Biochemist: What is the target, and which part of it are we looking at?

Structural biologist: It is a response regulator of citrate/malate metabolism from an unclassified Variovorax, possibly just one domain of it. The site combines helix surfaces with neighbouring loops and strands, and has both charged and nonpolar side chains.

Biochemist: The target's sequence is: MPLITFVAEDSEIVLDALIQALERLVQARVIGTATTAADSIAWLVANAEEWDLAVIDLYLNQGTGLEILTAVAERLPWQRVAILAIDPADPVRETCLSLGANAVFDKSTQLESFIEFCGRAGKSASTL

The binder is a nanobody, which starts as: QVQLQESGGGLVQTGGSLRLSCKASGRTSSILRMAWSRQAPGKQREFVASIPWKVPGTYYSGSVKGRFTVSRDNAKETVYLQMNDLKPEDSAVYYCAARVGDDDYTYPNDYKYWGRGTQVTVSS

Backbone model:
């Protein structure tokens, strides 16, 4: 089964690249996207049992990925949230993890680690 | 290693209040998030409330929102659950859990350390 994926990203170019990478390299199916925190929260809450992976750009033009994280901090056991950011410093990384992110990646330097993370999410099922 | 010990459970009448405590010890600097879960006999363990250790925020299940308050005191390395307007369906063993930062990308949203639990019984 494909990894059912939501992406929050306000750059059309970056979003297209993320979708291509997710669908071709991870066998994901991106079924939702949004460009603002408010629209992302609305989608994720309305589809609370339908997604396996949320890929969230930390800095959006309207709102932040931290708002989205807060809204889905407690979720179904298999649902994973990955934060993408430019040069995430340790305090930012720790904040994201504390708010419930499963991982934080530098969107410019850690693509391979991000893809590996997504592959593990797509092959795992909740056991507890 | 993180060890968690709950206290404050007991017997209370419907409409009453209890305050649970969970003392953390060991490598508590690694804690990112603390949670309360509960398990009634014959039912699956369910999420009650959680609180990030180092940043503001609180999170509640729908069944307890408005009645329960989770809080923390980092200096005492303790998380609390204030339970008000208790109902018979709140009767359960209540567990404290900790999510720590030295974990890898464990699936699902893994709380690695758990306490032994404290019994809460709400009588009619």
């Amino acid at each position: 089964m494909p990894l059912i994926t939501f992406v929050a990203e306000d750059s059309e170019i970056v979003l297209d690249a993320l979708i291509q990478a997710l669908e071709r390299l991870v066998q994901a199916r991106v079924i939702g996207t949004a460009t603002t925190a408010a629209d992302s929260i609305a989608w994720l809450v309305a589809n609370a049992e339908e997604w396996d992976l949320a890929v969230i750009d930390l800095y959006l033009n309207q709102g932040t990925g931290l708002e989205i994280l807060t809204a889905v901090a407690e979720r179904l056991p298999w649902q994973r949230v990955a934060i993408l950011a430019i040069d995430p410093a340790d305090p930012v990384r720790e904040t994201c993890l504390s708010l419930g992110a499963n991982a934080v990646f530098d969107k410019s330097t850690q693509l391979e680690s991000f893809i590996e993370f997504c592959g593990r999410a797509g092959k795992s099922a909740s056991t507890l | 290693q993180v060890q968690l010990q709950e206290s404050g459970g007991g017997l209370v009448q419907t409409g009453g209040s209890l305050r649970l405590s969970c003392k953390a010890s060991g490598r508590t600097s690694s804690i990112l998030r603390m949670a309360w879960s509960r398990q009634a006999p014959g039912k699956q363990r369910e999420f009650v409330a959680s609180i990030p250790w180092k940043v503001p925020g609180t999170y509640y299940s729908g069944s307890v929102k408005g009645r329960f308050t989770v809080s923390r005191d980092n200096a005492k390395e303790t998380v609390y659950l204030q339970m008000n307007d208790l109902k018979p369906e709140d009767s359960a063993v209540y567990y404290c859990a900790a999510r720590v930062g030295d974990d890898d990308y464990t699936y699902p949203n893994d709380y690695k350390y758990w306490g032994r639990g404290t019994q809460v019984t709400v009588s009619s």

Structural biologist: Numbering runs sequentially along each chain, without an antibody scheme. All the structures and changes in binding are computed, and none is measured. The starting nanobody has no reliable predicted position on the target. We call the best design so far the template, and each mutant is made from it and compared with it.

Biochemist: What does Y107L do, in the binder's CDR3?

Structural biologist: It ranks lower. Leucine gives up tyrosine's ring and hydroxyl, but neither design can be placed with confidence, so contacts cannot explain the loss.

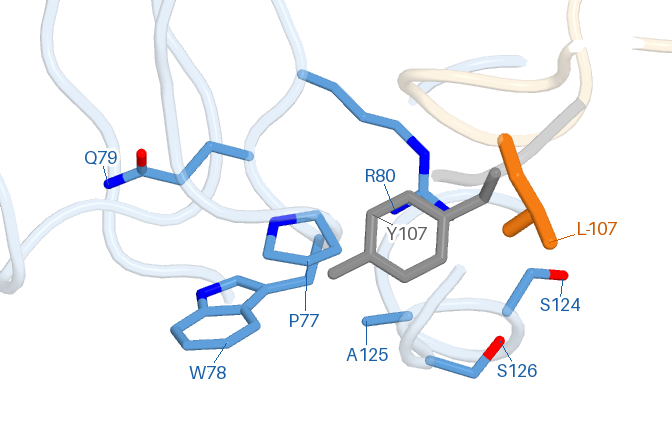
Y107L near target Pro77, Trp78, Gln79 and Arg80, with the old side chain gray, the new one orange and target residues blue. Here and below, any dashes link polar atoms that lie close in one sampled model; a bond that most other predictions lack is treated as absent in the text.

Biochemist: And P56D, in CDR2?

Structural biologist: That is a large predicted gain, and the mutant becomes the template. The binder now has a defined pose, although its Asp56 only grazes target Leu99. So light a contact hardly explains the gain. Removing proline's backbone restraint may let CDR2 take a shape that fits.

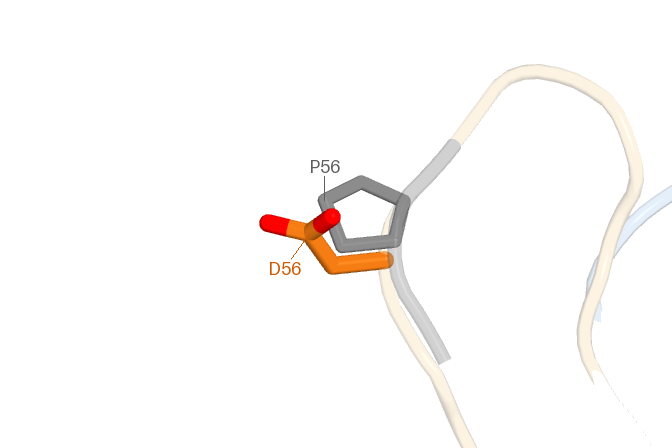
P56D, with no target residue near enough to be drawn.

Biochemist: How does Y111F fare, in CDR3?

Structural biologist: It ranks far lower. Binder Tyr111 lies against target Glu74 and hydrogen-bonds to it, whereas the mutant has no dependable pose. Only the hydroxyl is removed, which suggests that its bond to the carboxylate matters.

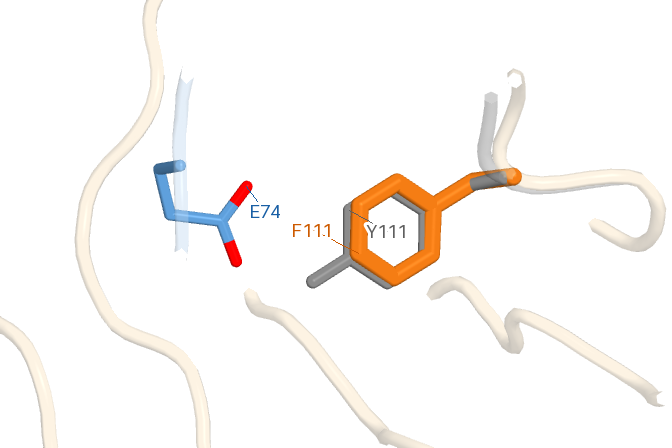
Y111F overlaid on the template's pose, beside target Glu74.

Biochemist: What about Y107K with D110E, both in CDR3?

Structural biologist: Together they bring a large predicted loss. In the template, binder Tyr107 rests on target Leu97 and makes a backbone hydrogen bond to Asn102, while binder Asp110 brushes target Pro77. The mutant's placement is uncertain. Trading a ring for a charge beside leucine could hurt, but the edits cannot be separated.

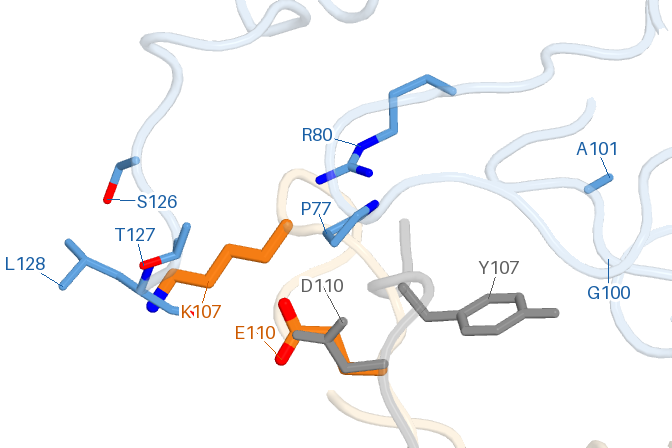
Y107K and D110E overlaid on the template's pose, near target Pro77, Arg80, Gly100 and Ala101.

Biochemist: And Y107R alone?

Structural biologist: It ranks lower. Tyrosine's contacts with target Leu97 and Asn102 disappear, and arginine finds no lasting partner. A flexible, charged chain seems a poor substitute for the ring.

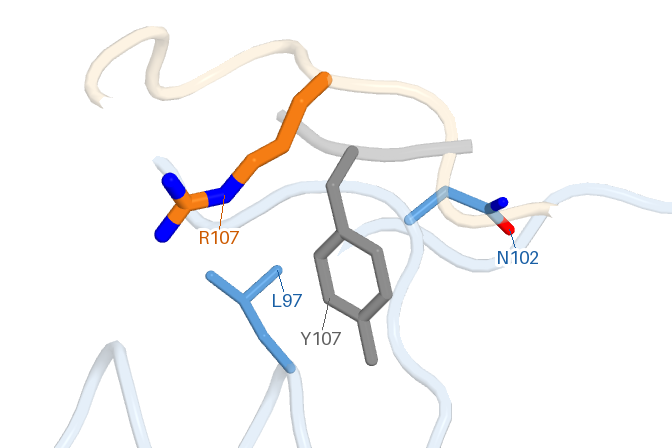
Y107R near target Leu97 and Asn102, with the template overlaid on the mutant's pose.

Biochemist: What happens with T106E and P108T, on either side of that tyrosine?

Structural biologist: The pair ranks higher, and both edits join the template. Binder Thr106 skims target Asn102 and Arg120, while Glu106 skims only Asn102. At binder position 108, threonine keeps proline's light touch on Asn102 and adds one on target Arg80. These faint contacts explain little, and neither edit can take the credit alone.

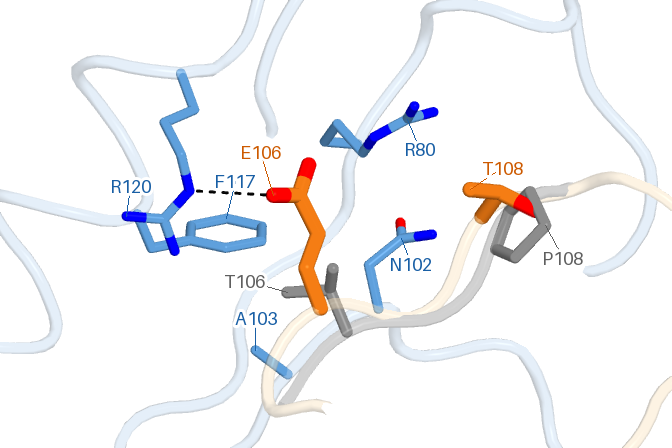
T106E and P108T near target Arg80, Asn102, Phe117 and Arg120.

Biochemist: How about G57H in CDR2 with E106V in CDR3?

Structural biologist: That is a predicted loss. Binder Gly57 only grazes target Thr70 and Leu99, whereas histidine sits against Thr70. Binder Val106 turns a faint contact with target Asn102 into packing and backbone hydrogen bonds. Elsewhere, binder Lys54 gains a backbone hydrogen bond to target Ser98, and binder Tyr105 meets target Ala103 and Phe117. The added contacts leave the loss unexplained.

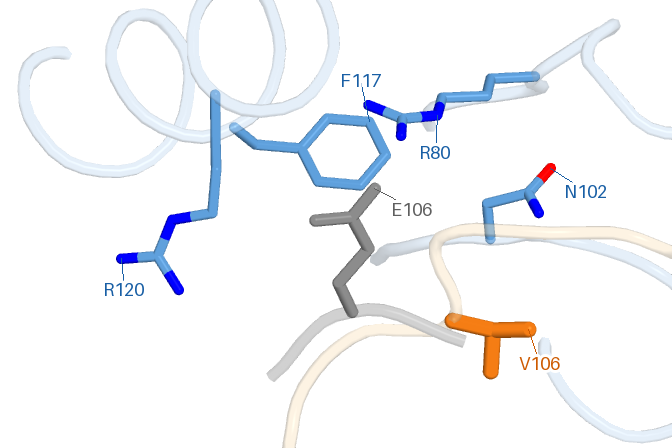
E106V near target Arg80, Asn102, Phe117 and Arg120.

Biochemist: And S50H with G57N, both in CDR2?

Structural biologist: This mutant ranks far lower. Binder Ser50 hydrogen-bonds to target Glu74, and binder Gly57 lies just within reach of Thr70 and Leu99. With both enlarged, no convincing pose emerges. Histidine may crowd Glu74, though losing glycine's flexibility could also contribute.

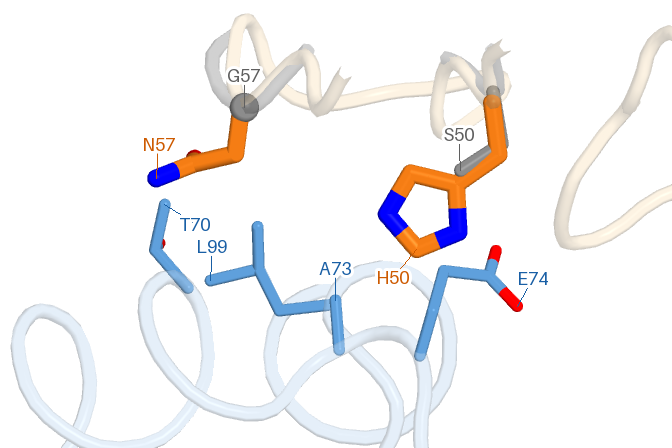
S50H and G57N overlaid on the template's pose, near target Thr70, Ala73, Glu74 and Leu99.

Biochemist: What comes of L32N in CDR1 with T108S in CDR3?

Structural biologist: A large predicted loss. Binder Leu32 nestles against target Leu97, and binder Thr108 lightly meets Arg80 and Asn102, but the mutant cannot be placed reliably. Polar asparagine plausibly spoils the leucine pairing, although serine may share the blame.

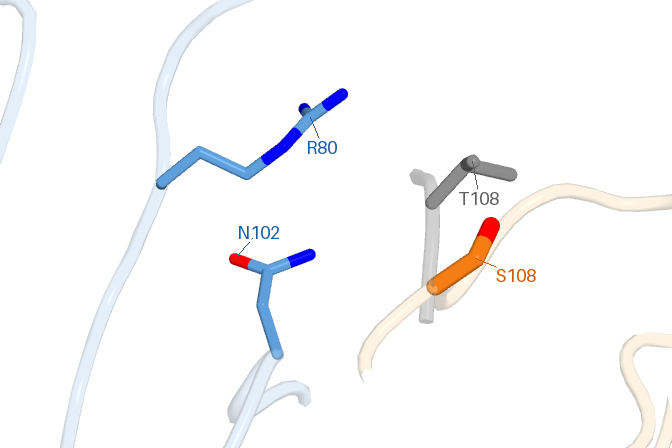
T108S overlaid on the template's pose, near target Arg80 and Asn102.

Biochemist: And L32R by itself?

Structural biologist: It ranks far lower. The edit puts a charge where leucine meets target Leu97, and the pose becomes uncertain. That points to a preference for a nonpolar partner.

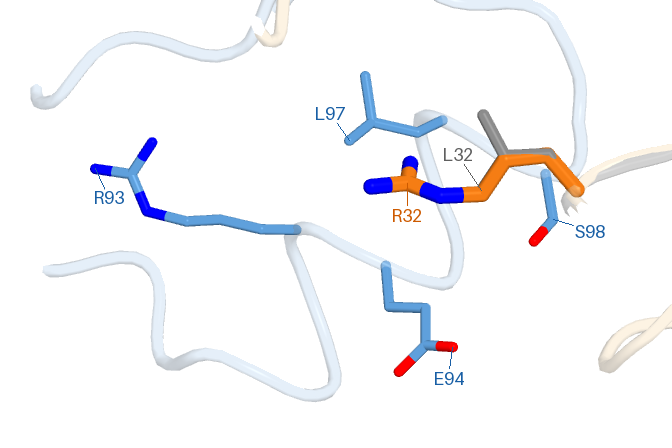
L32R overlaid on the template's pose, near target Arg93, Glu94, Leu97 and Ser98.

Biochemist: What about L32Q?

Structural biologist: Another large predicted loss, again without a trustworthy pose. Glutamine is neutral, so charge alone cannot be the trouble. The likelier common cause is losing leucine's hydrophobic fit against target Leu97.

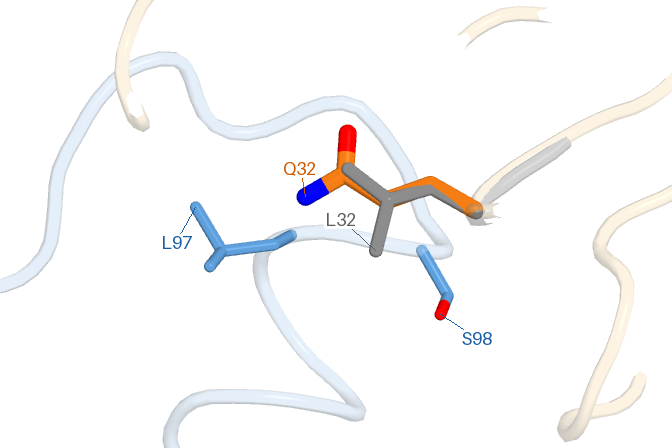
L32Q overlaid on the template's pose, beside target Leu97 and Ser98.

Biochemist: How does L32R do when combined with Y107L?

Structural biologist: It ranks lower, though less severely than L32R alone. Here binder Arg32 does lie against target Leu97, so arginine can be accommodated. Binder Leu107 exchanges tyrosine's contacts with Leu97 and Asn102 for a backbone hydrogen bond to target Arg80, and binder Lys54 loses its salt bridge to target Glu94. The interface appears to settle into a less favorable arrangement.

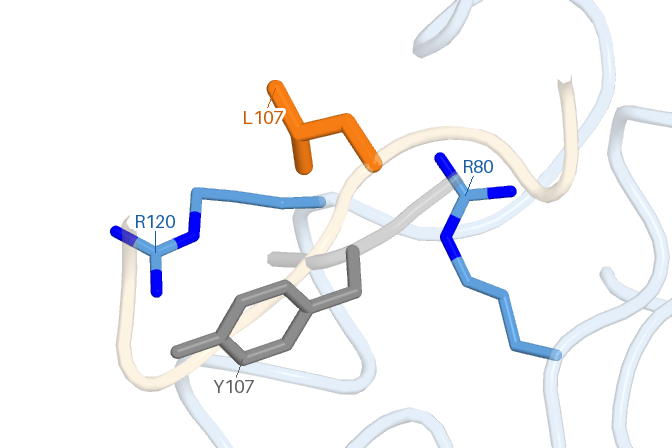
Y107L near target Arg80 and Arg120, with the template overlaid on the mutant's pose.

Biochemist: What does G101L do, in CDR3?

Structural biologist: It gives a predicted gain and is carried into the template. Binder Gly101 has no consistent contact, whereas leucine just reaches target Leu97, and binder Leu32 now also rests on target Ser98. The new side chain may extend the nonpolar patch or steady the loops around it.

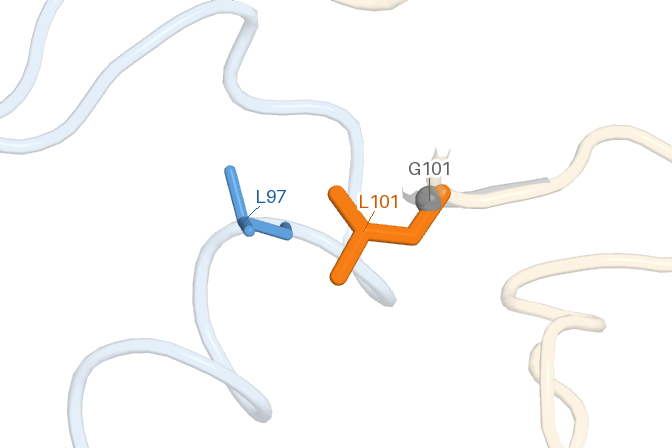
G101L beside target Leu97.

Biochemist: And R33L, in CDR1?

Structural biologist: The predicted loss is large. Binder Arg33 forms a salt bridge with target Glu74 and a hydrogen bond to the backbone of Ser98. Leucine's side chain can do neither, and the mutant lacks a reliable pose. Arginine probably anchors the binder across these two parts of the site.

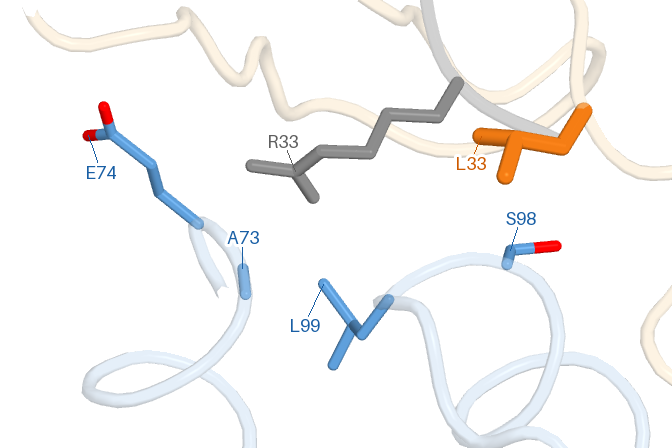
R33L near target Ala73, Glu74, Ser98 and Leu99.

Biochemist: How does V55P fare, in CDR2?

Structural biologist: It ranks far lower. Binder Val55 sits against target Leu99, and with proline the placement is in doubt. Proline is also nonpolar, so its constrained backbone and missing amide hydrogen are the likelier problems.

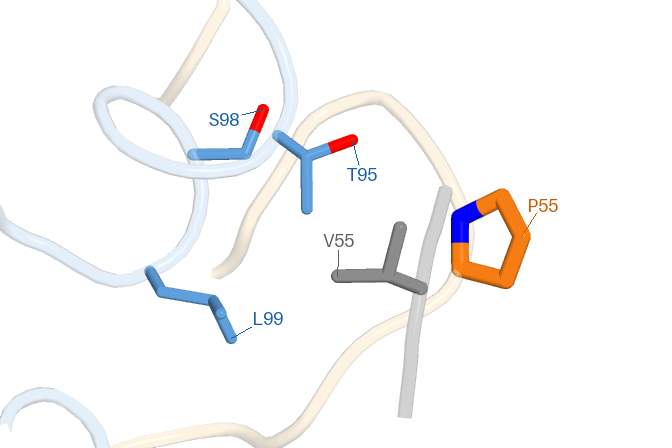
V55P near target Thr95, Ser98 and Leu99.

Biochemist: What about reversing a CDR3 charge with E106K?

Structural biologist: It ranks about level, so the template stays. In the current template, binder Glu106 leans on target Phe117 and forms a salt bridge with Arg120. Lysine keeps the packing without the bridge, and binder Tyr107 gains contact with Phe117. Either the bridge contributes little or the new packing compensates.

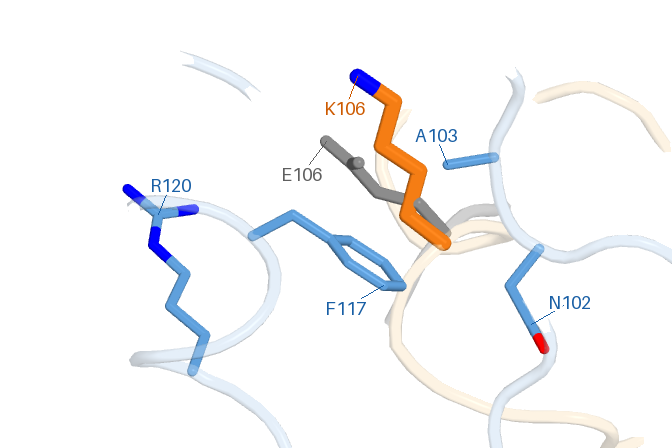
E106K near target Asn102, Ala103, Phe117 and Arg120.

Biochemist: And T108Y, in the same loop?

Structural biologist: That brings a predicted loss. Tyrosine presses against target Asn102, where threonine only brushes it and Arg80. However, binder Glu106 loses both target Phe117 and Arg120, so the bulky ring may displace the neighbouring stretch of loop.

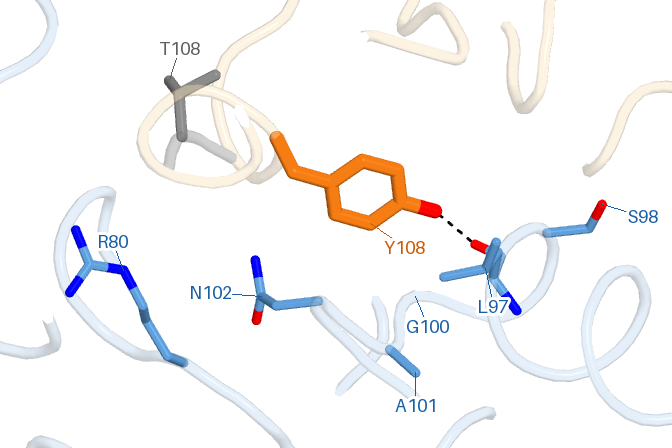
T108Y near target Arg80, Leu97, Ser98 and Asn102.

Biochemist: What does Y105F do, also in CDR3?

Structural biologist: The ranking is essentially unchanged, and the template keeps tyrosine. Both rings lie against target Leu97 and Asn102, although the mutant's Leu32 loses its packing with target Ser98. This hydroxyl seems dispensable, unlike the one on binder Tyr111.

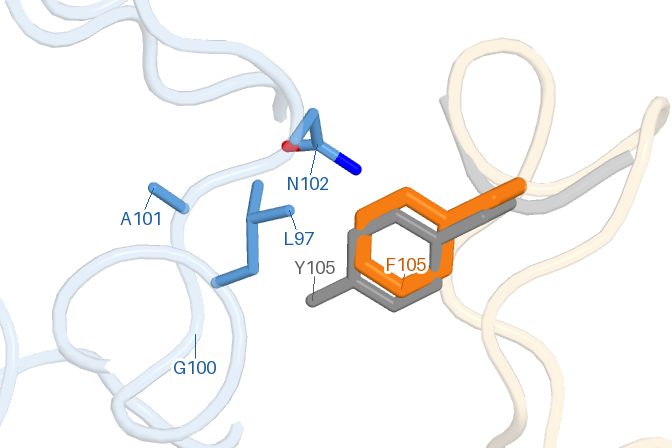
Y105F near target Leu97, Gly100, Ala101 and Asn102.

Biochemist: Which design is best overall?

Structural biologist: The one carrying P56D, T106E, P108T and G101L. It ranks far higher than the start, and its interface is predicted with confidence.

Its sequence is: QVQLQESGGGLVQTGGSLRLSCKASGRTSSILRMAWSRQAPGKQREFVASIPWKVDGTYYSGSVKGRFTVSRDNAKETVYLQMNDLKPEDSAVYYCAARVLDDDYEYTNDYKYWGRGTQVTVSS

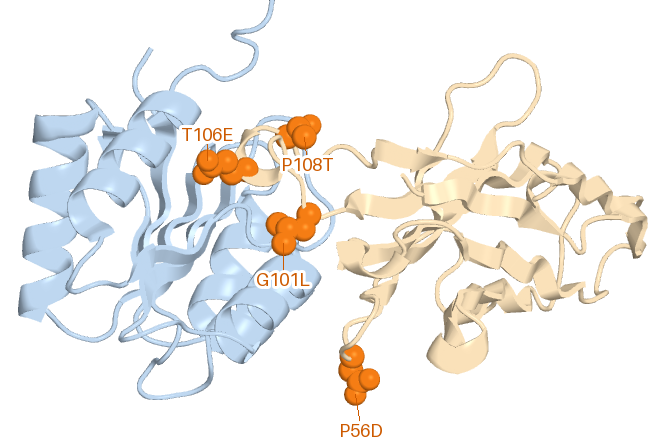
The whole final complex, with the target pale blue, the binder pale orange and the side chains that differ from the start as orange spheres.

Biochemist: So what does this target want from a binder?

Structural biologist: The predictions favor surrounding target Glu74 with a positive charge from binder Arg33, hydroxyls from Ser50 and Tyr111, and rings from Tyr59 and framework Phe47. They also favor nonpolar cover for target Leu97, Ser98 and Leu99, supplied by binder Leu32, Pro52, Val55, Leu101 and either tyrosine or phenylalanine at 105. Alongside, binder Lys54 pairs with target Glu94.

In CDR3, binder Asn109 hydrogen-bonds to target Arg75, Asn102 and the backbone of Leu76, Pro77 and Gln79, though no edit tests it. Tyrosine is preferred at binder position 107, where it ends up against target Arg120, while 106 accepts glutamate or lysine against target Phe117.

The predictions disfavor proline at binder positions 55 and 56, polar replacements for Leu32, a bulky ring at 108, and removing the groups that bond to target Glu74. Extra contacts alone do not ensure stronger predicted binding.